The target is a type II toxin-antitoxin system death-on-curing family toxin from Clostridium; the sequence shown may be one domain of it.

Target sequence: MKILIYIKGWLTCNEKNLITINDLYEINKKLVTMFGGVGVGFKDENLAISAIEGCNQEVFGLELYPELEDKIAHLVFSITKNHIFLDGNKRTSAFVLNMLCKKNNIKLNIELDRVILDLSTDIIKEKDLAKLIKSFRNLD

Starting binder, a 68-residue minibinder: SAYYELTDEEFEEIIRENPEEIKNYLLTFMGIDPSVPADDLSPEDRAKLKELLELYFSFIYGIYRKKQ

Modelled complex:
Amino acid sequence: MKILIYIKGWLTCNEKNLITINDLYEINKKLVTMFGGVGVGFKDENLAISAIEGCNQEVFGLELYPELEDKIAHLVFSITKNHIFLDGNKRTSAFVLNMLCKKNNIKLNIELDRVILDLSTDIIKEKDLAKLIKSFRNLD
Amino acid sequence: SAYYELTDEEFEEIIRENPEEIKNYLLTFMGIDPSVPADDLSPEDRAKLKELLELYFSFIYGIYRKKQ
Repeated sequence: MKILIYIKGWLTCNEKNLITINDLYEINKKLVTMFGGVGVGFKDENLAISAIEGCNQEVFGLELYPELEDKIAHLVFSITKNHIFLDGNKRTSAFVLNMLCKKNNIKLNIELDRVILDLSTDIIKEKDLAKLIKSFRNLD
Repeated sequence: SAYYELTDEEFEEIIRENPEEIKNYLLTFMGIDPSVPADDLSPEDRAKLKELLELYFSFIYGIYRKKQ
């Protein structure tokens, strides 16, 4: 049987979120199972909901994260800094960052493990990550 | 959750039909030098690469699950 492979955009009609909470859970489960860890899944499911839905937050009618790259950076920051998982937060963050960028035709030509480490240790900030992702927009 | 499980034939076809960039990223993610030919990987490492590929395609390319 030949696999049907097609590119599916991250936005469809009425979709607001970069990823579903179930898909985020399954990514962590796979990565922790494959690479080891002390536990699978969310430390607190409300932290995961906040990370995903927080990308659409508005203050005084203005989006805090108006561009796609701002939303990706916020989600990755939230996973990395808020420790939303029991284990594999950095590994999950790196995979999600690459996956969301690839899904949206952004070719990151950078060391993702180093970027996530720098984010986790405050060497770079969320806005620095957003600027970094934007610098690769539409590069061939 | 039931992601699509690839046969060895499907795995090899996907590797042939997809950009080298995806394979090289996943190898790097595993801590393996991406210049290592796929044929030289241990059976354990090939299994991990296959699982990562299944995960990657399930979310990026919308491969539907046919496990049932």

Every structure described here, and every judgment about binding, was computed rather than measured.

## Y61F

The first mutation was made in the starting design, which served as the first incumbent. Tyr61 sat in the binder's third helix, where its side chain lay against Ile7 of the target. Y61F removed the hydroxyl and kept the ring.

With Y61F made, binding to the target was predicted to be comparable, so the starting design remained the incumbent. Phe61 still rested on Ile7, and elsewhere the binder's Glu21 picked up a salt bridge with Lys107 of the target. Tyr61 had made no hydrogen bond to the target, which probably explains why losing the hydroxyl cost so little.

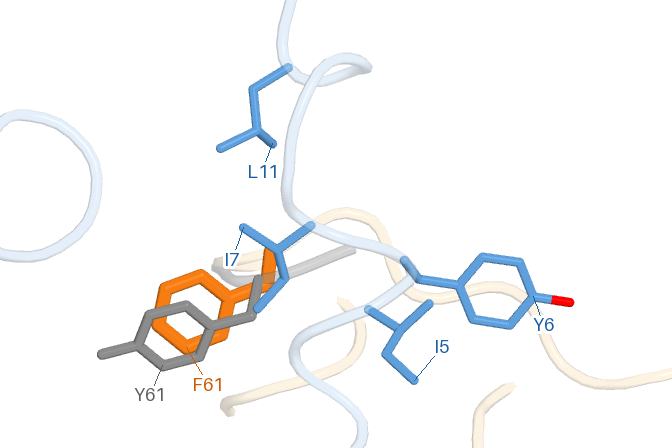
Close-up of Y61F, with the old side chain in gray, the new one in orange and the target's Ile5, Tyr6, Ile7 and Leu11 in blue. Each close-up shows one of several predicted models, with close polar atoms joined by dashes; only those that persist from model to model count as bonds in the text.

## F29Y

The next mutation, again in the starting design, was at Phe29 in the binder's second helix. This ring was surrounded by the target's Leu31, Phe35, Arg91 and Phe95, a largely greasy setting. F29Y kept the ring and added a hydroxyl.

For the F29Y variant, the predicted strength of binding persisted, and the incumbent was unchanged. Tyr29 kept all of those neighbors, and its side chain also formed a hydrogen bond to the backbone of Arg91. Perhaps the new bond did little more than repay the cost of burying a polar group.

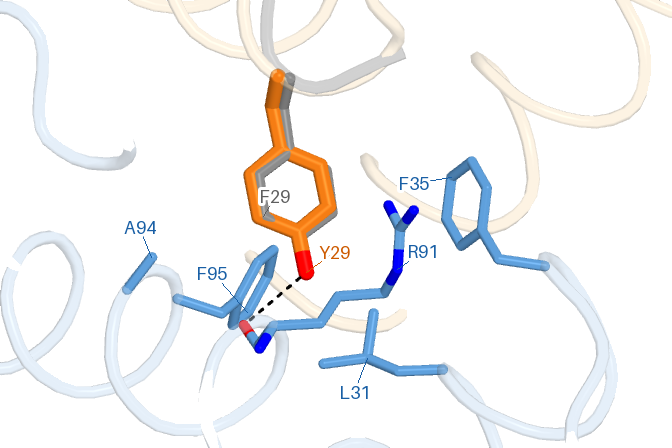
Close-up of F29Y, with the target's Leu31, Phe35, Arg91, Ala94 and Phe95.

## Y3R/Y25F

Two mutations were made together in the starting design. Tyr3, in the loop at the binder's start, leaned on the target's Glu26. Tyr25, in the second helix, lay against Asn98 and Leu112. Y3R replaced an aromatic ring with a positive charge, while Y25F removed only a hydroxyl.

Assessed for binding to the target, the Y3R/Y25F design was predicted to bind more strongly than the incumbent, and it became the new one. Arg3 made only slight contact with Glu26, despite their opposite charges. Phe25 kept its earlier neighbors and also reached Phe95, a pairing that suits a purely greasy ring. Elsewhere, Ile22 met Lys102, Tyr56 met Met99, and Glu51 formed a salt bridge with the target's Lys30. The contacts make Y25F the likelier contributor, but the two mutations were never separated.

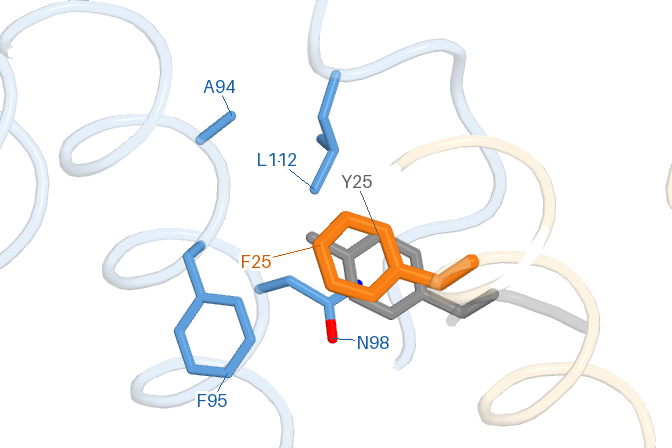
Close-up of Y25F, with the target's Ala94, Phe95, Asn98 and Leu112.

## I63L

Now built on the Y3R/Y25F design, this mutation concerned Ile63, near the end of the third helix. Its side chain touched the target's Ile5. I63L kept the size and greasiness but moved the branch point of the side chain.

I63L versus the incumbent: equivalent, by prediction. The incumbent stayed in place. Leu63 held no lasting contact with the target, yet the ranking did not suffer, which suggests that the touch on Ile5 had been contributing little.

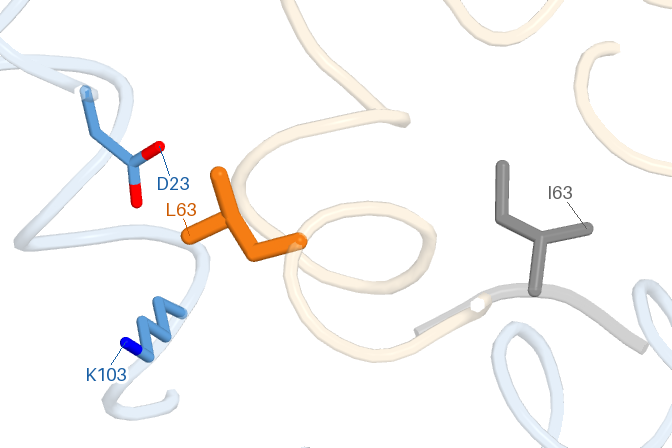
Close-up of I63L, with the old binder laid onto the new pose and the target's Asp23 and Lys103 drawn.

## L52E

Leu52, in the third helix, sat against the target's Met34 and Phe35. L52E exchanged this greasy side chain for a negatively charged one.

With L52E made, binding to the target was predicted to be far poorer, and the incumbent was kept. The modelling gave no trustworthy placement of the variant, so no contacts can be read for Glu52. A likely reason is that a charged group is costly to bury beside methionine and phenylalanine, which offer it no partner.

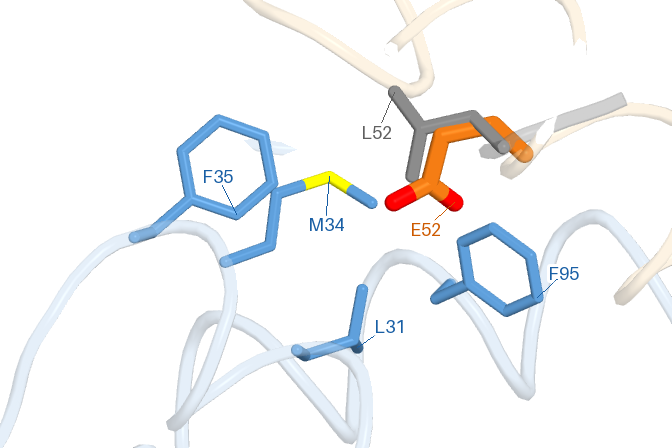
Close-up of L52E, with the variant laid onto the earlier design's pose and the target's Leu31, Met34, Phe35 and Phe95 drawn.

## L55A/F59D

These mutations fell one turn apart on the third helix. Leu55 touched the target's Ile27, Lys30, Leu31 and Phe95, and Phe59 covered Asp23, Ile27 and Met99. L55A cut a side chain down to a methyl group; F59D replaced a ring with a negative charge.

For the L55A/F59D variant, the predicted strength of binding shrank greatly, and the incumbent held. Again the variant could not be placed with confidence. Both changes gave up greasy surface, and Asp59 would also have brought a negative charge toward the target's Asp23. Either could plausibly have done the damage, and the pair does not show which did.

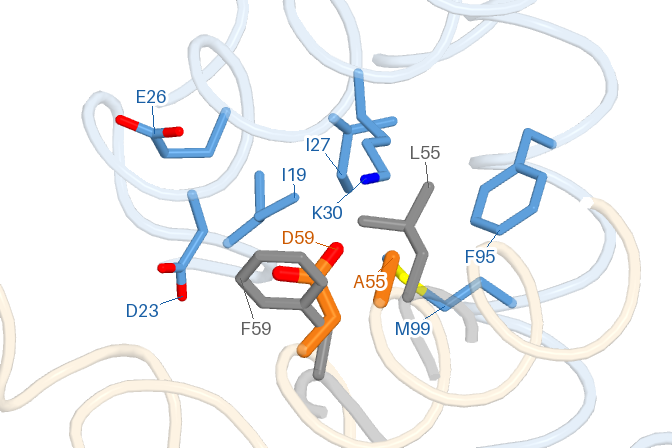
Close-up of L55A and F59D, with the variant laid onto the earlier design's pose and the target's Ile19, Asp23, Glu26, Ile27, Lys30, Phe95 and Met99 drawn.

## L27Q

Leu27, in the second helix, had no lasting contact with the target in the incumbent. L27Q put a polar side chain of similar length in its place.

Assessed for binding to the target, the L27Q design was predicted to bind more strongly than the incumbent, and it was carried forward. Gln27 formed a hydrogen bond with the target's Asp113, a natural match for a polar amide. The whole pose shifted as well: Asn24 gained side-chain hydrogen bonds to the backbone of Ile110 and Leu112, and Thr28 came to rest on Leu112. In exchange, Ile22 left Lys102, and Phe25 left Phe95 and Asn98. The gain probably reflects the new polar contacts together, not Gln27 alone.

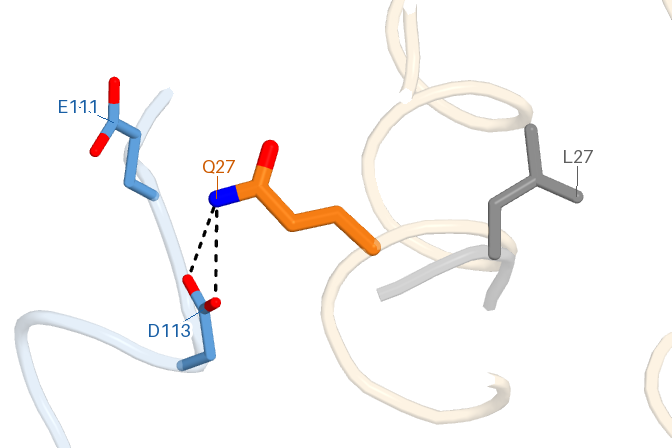
Close-up of L27Q, with the old binder laid onto the new pose and the target's Glu111 and Asp113 drawn.

## L52F/Y56L

Two neighboring positions on the third helix changed together. Leu52 still sat against Met34 and Phe35. Tyr56 lay across Phe95, Asn98, Met99 and Lys102. L52F introduced a ring, and Y56L removed one.

L52F/Y56L versus the incumbent: stronger, by prediction. This design became the new incumbent. Phe52 now met Leu31, Phe35 and Phe95, while Leu56 kept Phe95, Met99 and Lys102 but gave up Asn98. Phe25 regained Asn98 and Leu112, and Phe29 touched Phe35. The larger ring at 52 seems well matched to its greasy, partly aromatic surroundings, but credit cannot be divided between the two mutations.

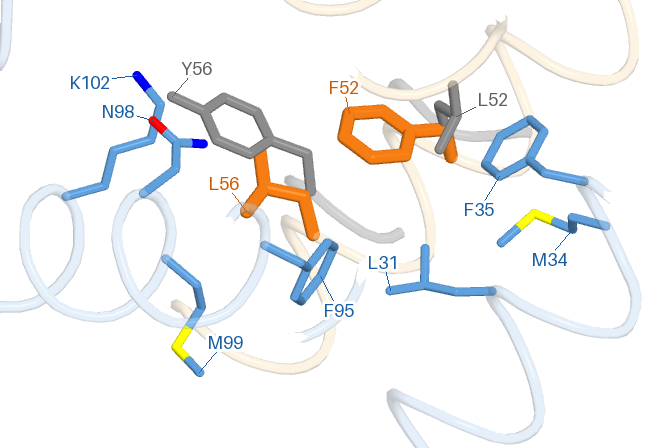
Close-up of L52F and Y56L, with the target's Leu31, Met34, Phe35, Phe95, Asn98, Met99 and Lys102.

## F59K

Phe59 came up again, this time alone. In the incumbent it covered Asp23, Ile27 and Met99, and its backbone made a hydrogen bond to Lys103. F59K replaced the ring with a long, positively charged chain.

With F59K made, binding to the target was predicted to be poorer, and the incumbent stayed. Lys59 did form salt bridges with the target's Asp23 and Glu26 and still touched Ile27 and Met99, but the pose shifted. In this design, the new charge pairs apparently did not make up for the lost ring and the altered pose.

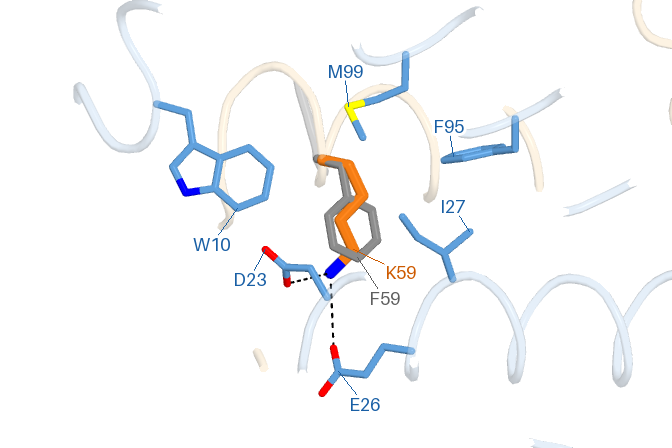
Close-up of F59K, with the target's Trp10, Asp23, Glu26, Ile27, Phe95 and Met99.

## F29L

By now Phe29 was surrounded by Phe35, Arg91, Ala94, Phe95 and Leu112, and its backbone made a hydrogen bond to Arg91. F29L kept the greasy character but removed the ring.

For the F29L variant, the predicted strength of binding shrank greatly, and the incumbent was retained. No reliable placement emerged for Leu29. As F29Y had been tolerated earlier, the aromatic ring itself appears to matter here, beyond greasiness alone.

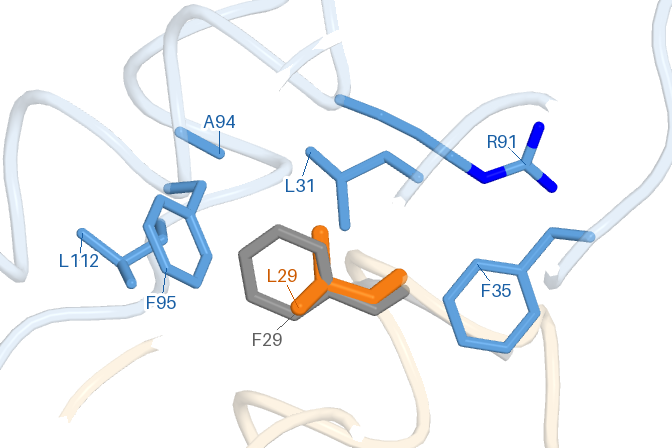
Close-up of F29L, with the target's Leu31, Phe35, Arg91, Ala94, Phe95 and Leu112.

## E13Y/L55K

Glu13, in the first helix, had no lasting contact with the target. Leu55 touched Lys30, Leu31 and Phe95. E13Y placed a ring in the first helix, and L55K placed a positive charge in the third.

Assessed for binding to the target, the E13Y/L55K design was predicted to bind far less strongly than the incumbent, which was kept. Neither new side chain could be placed reliably. Lys55 would have brought its charge close to the target's Lys30, a probable source of repulsion, though E13Y was not tested separately.

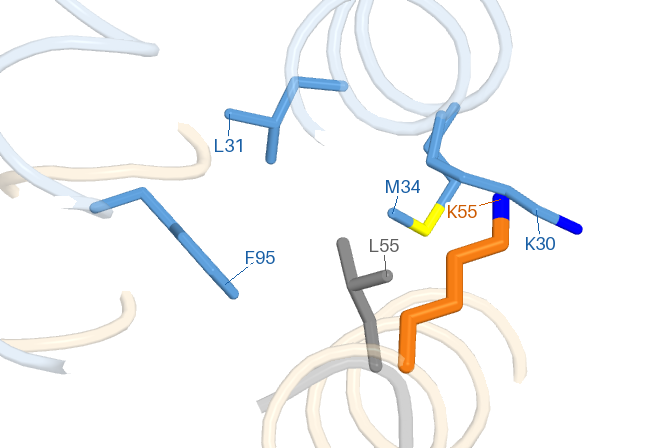
Close-up of L55K, with the variant laid onto the earlier design's pose and the target's Lys30, Leu31, Met34 and Phe95 drawn.

## L55F

The same Leu55, still against Lys30, Leu31 and Phe95, was next replaced on its own. L55F gave it a larger, aromatic side chain.

L55F versus the incumbent: stronger, by prediction. It took over as the incumbent. Phe55 kept Lys30 and Phe95 and exchanged Leu31 for Ile27. Nearby, Glu51 again formed a salt bridge with the target's Lys30. A broader greasy surface beside Ile27 and Phe95 is the likely benefit.

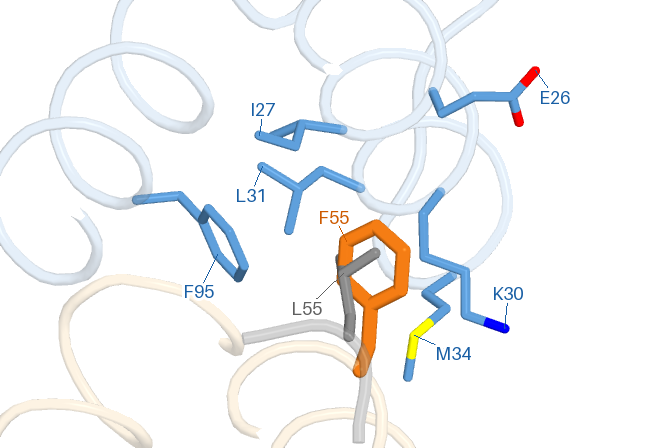
Close-up of L55F, with the target's Glu26, Ile27, Lys30, Leu31, Met34 and Phe95.

## T28V/I60L

Thr28, in the second helix, touched Leu112 and Asp113, and its side chain formed a hydrogen bond to the backbone of Asp113. Ile60, in the third helix, rested on Lys102. T28V exchanged a hydroxyl for a methyl group; I60L only rearranged a greasy side chain.

With T28V/I60L made, binding to the target was predicted to be poorer, and the incumbent stayed. Val28 kept its neighbors but not the hydrogen bond, and Leu60 added Lys103 to Lys102. The pose shifted, costing Asn24 its hydrogen bond to Leu112 and Gln27 its contact with Asp113. The lost polar contacts offer a likely reason, but this pair alone could not assign it to either mutation.

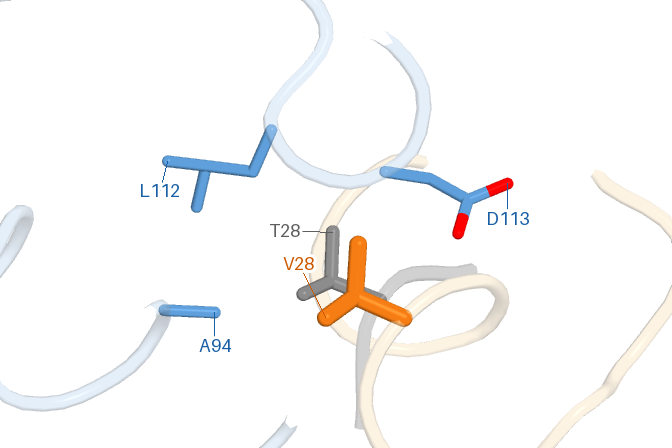
Close-up of T28V, with the target's Ala94, Leu112 and Asp113.

## T28V

Here T28V was made alone in the same incumbent, where Thr28 had its side-chain hydrogen bond to the backbone of Asp113.

For the T28V variant, the predicted strength of binding shrank, and the incumbent was kept. Val28 still touched Leu112 and Asp113, but it could not replace the hydrogen bond, and Asn24 again lost its own to Leu112. Since valine is close to threonine in size, the missing hydroxyl is the likely cause.

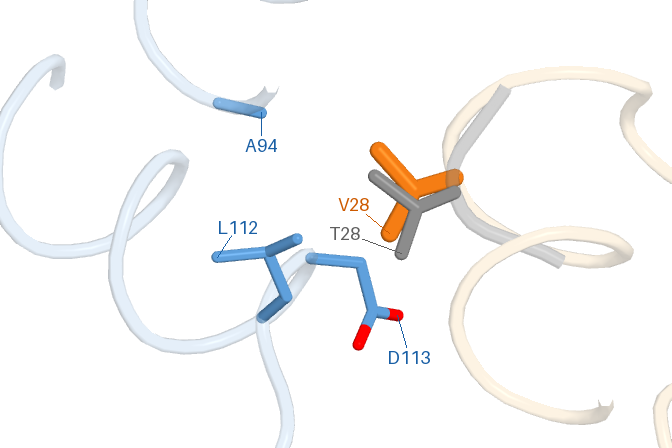
Close-up of T28V made alone, with the target's Ala94, Leu112 and Asp113.

## F29Y/F55W

Two rings were altered together. Phe29 lay among Phe35, Arg91, Ala94, Phe95 and Leu112, with its backbone bonded to Arg91; Phe55 covered Ile27, Lys30 and Phe95. F29Y added a hydroxyl, and F55W brought in a bulkier ring system.

Assessed for binding to the target, the F29Y/F55W design was predicted to bind far less strongly than the incumbent, which remained in place. Trp55 kept the neighbors of Phe55, and Tyr29 made a side-chain hydrogen bond to the backbone of Phe95. The pose shifted, however: Phe25 left Asn98 and Leu112, and Asn24 lost its bond to Leu112. F29Y had been neutral in the starting design, so the bulk of Trp55 is one suspect, but the pair leaves this unresolved.

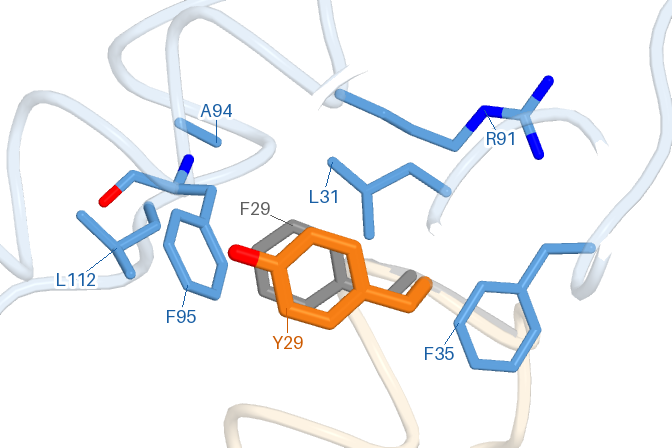
Close-up of F29Y, with the target's Leu31, Phe35, Arg91, Ala94, Phe95 and Leu112.

## I60L

I60L was then made alone. Ile60 rested on the target's Lys102 in the incumbent.

I60L versus the incumbent: equivalent, by prediction. The incumbent did not change. Leu60 touched both Lys102 and Lys103, while Phe29 lost its contact with Leu112. The two side chains are alike in size and greasiness, which fits the result and suggests that T28V accounted for most of the harm in the earlier pair.

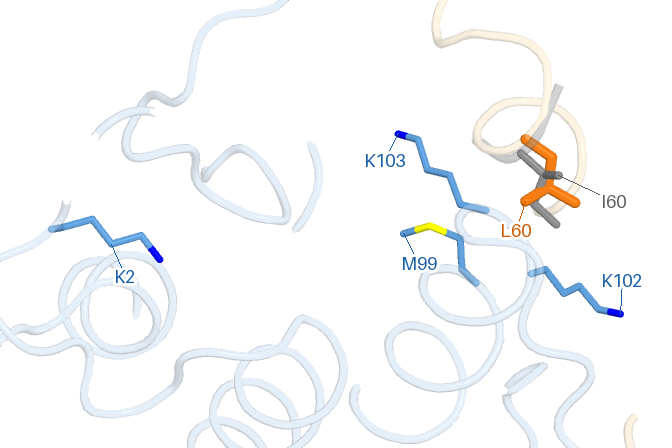
Close-up of I60L, with the target's Lys2, Met99, Lys102 and Lys103.

## F59K, with Phe55 in place

The last mutation repeated F59K, now in the incumbent that carried Phe55. Phe59 covered Asp23, Ile27, Phe95 and Met99.

With F59K made, binding to the target was predicted to be comparable this time, and the incumbent was kept. Lys59 formed a salt bridge with Asp23 and held on to Ile27, Phe95 and Met99, with no marked shift in pose. The tolerance of lysine thus seemed to depend on the rest of the design, possibly on Phe55 nearby.

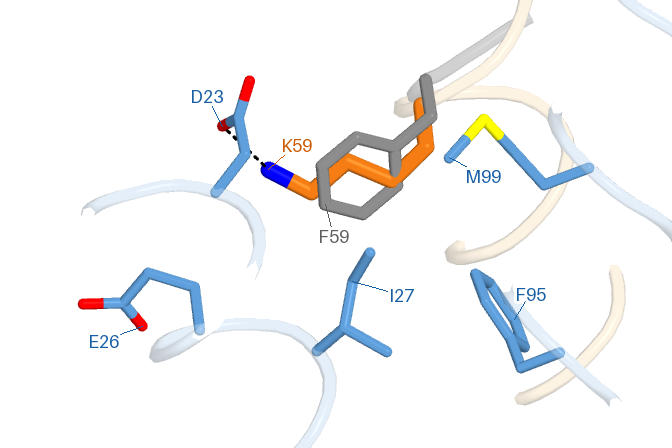
Close-up of F59K in the design carrying Phe55, with the target's Asp23, Glu26, Ile27, Phe95 and Met99.

## The best design

The overall best was the L55F design, which also carried Y3R, Y25F, L27Q, L52F and Y56L. It was predicted to bind far more strongly than the starting design.

Final binder: SARYELTDEEFEEIIRENPEEIKNFLQTFMGIDPSVPADDLSPEDRAKLKEFLEFLFSFIYGIYRKKQ

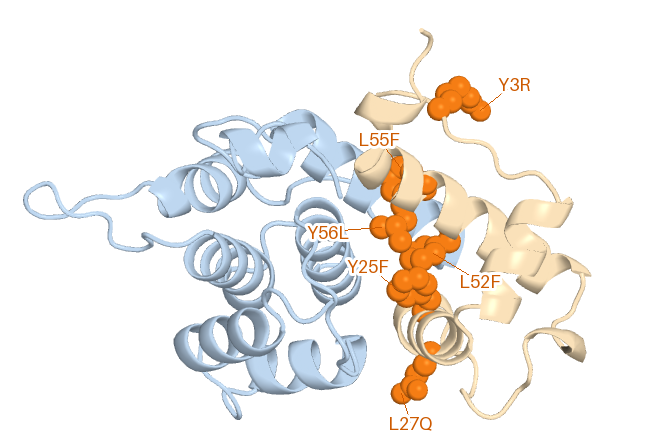
The whole final complex, with the target in pale blue, the binder in pale orange and the side chains that differ from the start as orange spheres.

## What this target wants from a binder

The predictions favor a greasy, largely aromatic face on the binder's second and third helices, set against the target's Ile27, Leu31, Phe35, Phe95 and Met99. Position 29 wants an aromatic ring: leucine was strongly disfavored, while tyrosine was neutral alone in the starting design. Position 55 favors phenylalanine over leucine. Alanine, lysine and tryptophan there all came in strongly disfavored designs, but each had a companion mutation.

Position 52 wants a greasy side chain and should not carry glutamate. Phenylalanine looked good there, though it arrived with Y56L. Phenylalanine at 25 likewise came with Y3R. Position 59 suits phenylalanine; lysine can be tolerated, depending on the surrounding design, and aspartate is a poor prospect beside Asp23.

Around Ile110, Leu112 and Asp113, the predictions favor polar side chains that can form hydrogen bonds: asparagine at 24, glutamine at 27 and threonine at 28. Valine at 28 lost ground. Glutamate at 51 can pair with the target's Lys30, although that position was never varied.

Positions 60, 61 and 63 tolerated small changes among similar side chains, so they offer less to gain. The main things to avoid are charges buried in the greasy center without a partner, the loss of the ring at 29, and the loss of hydrogen bonds at the edge.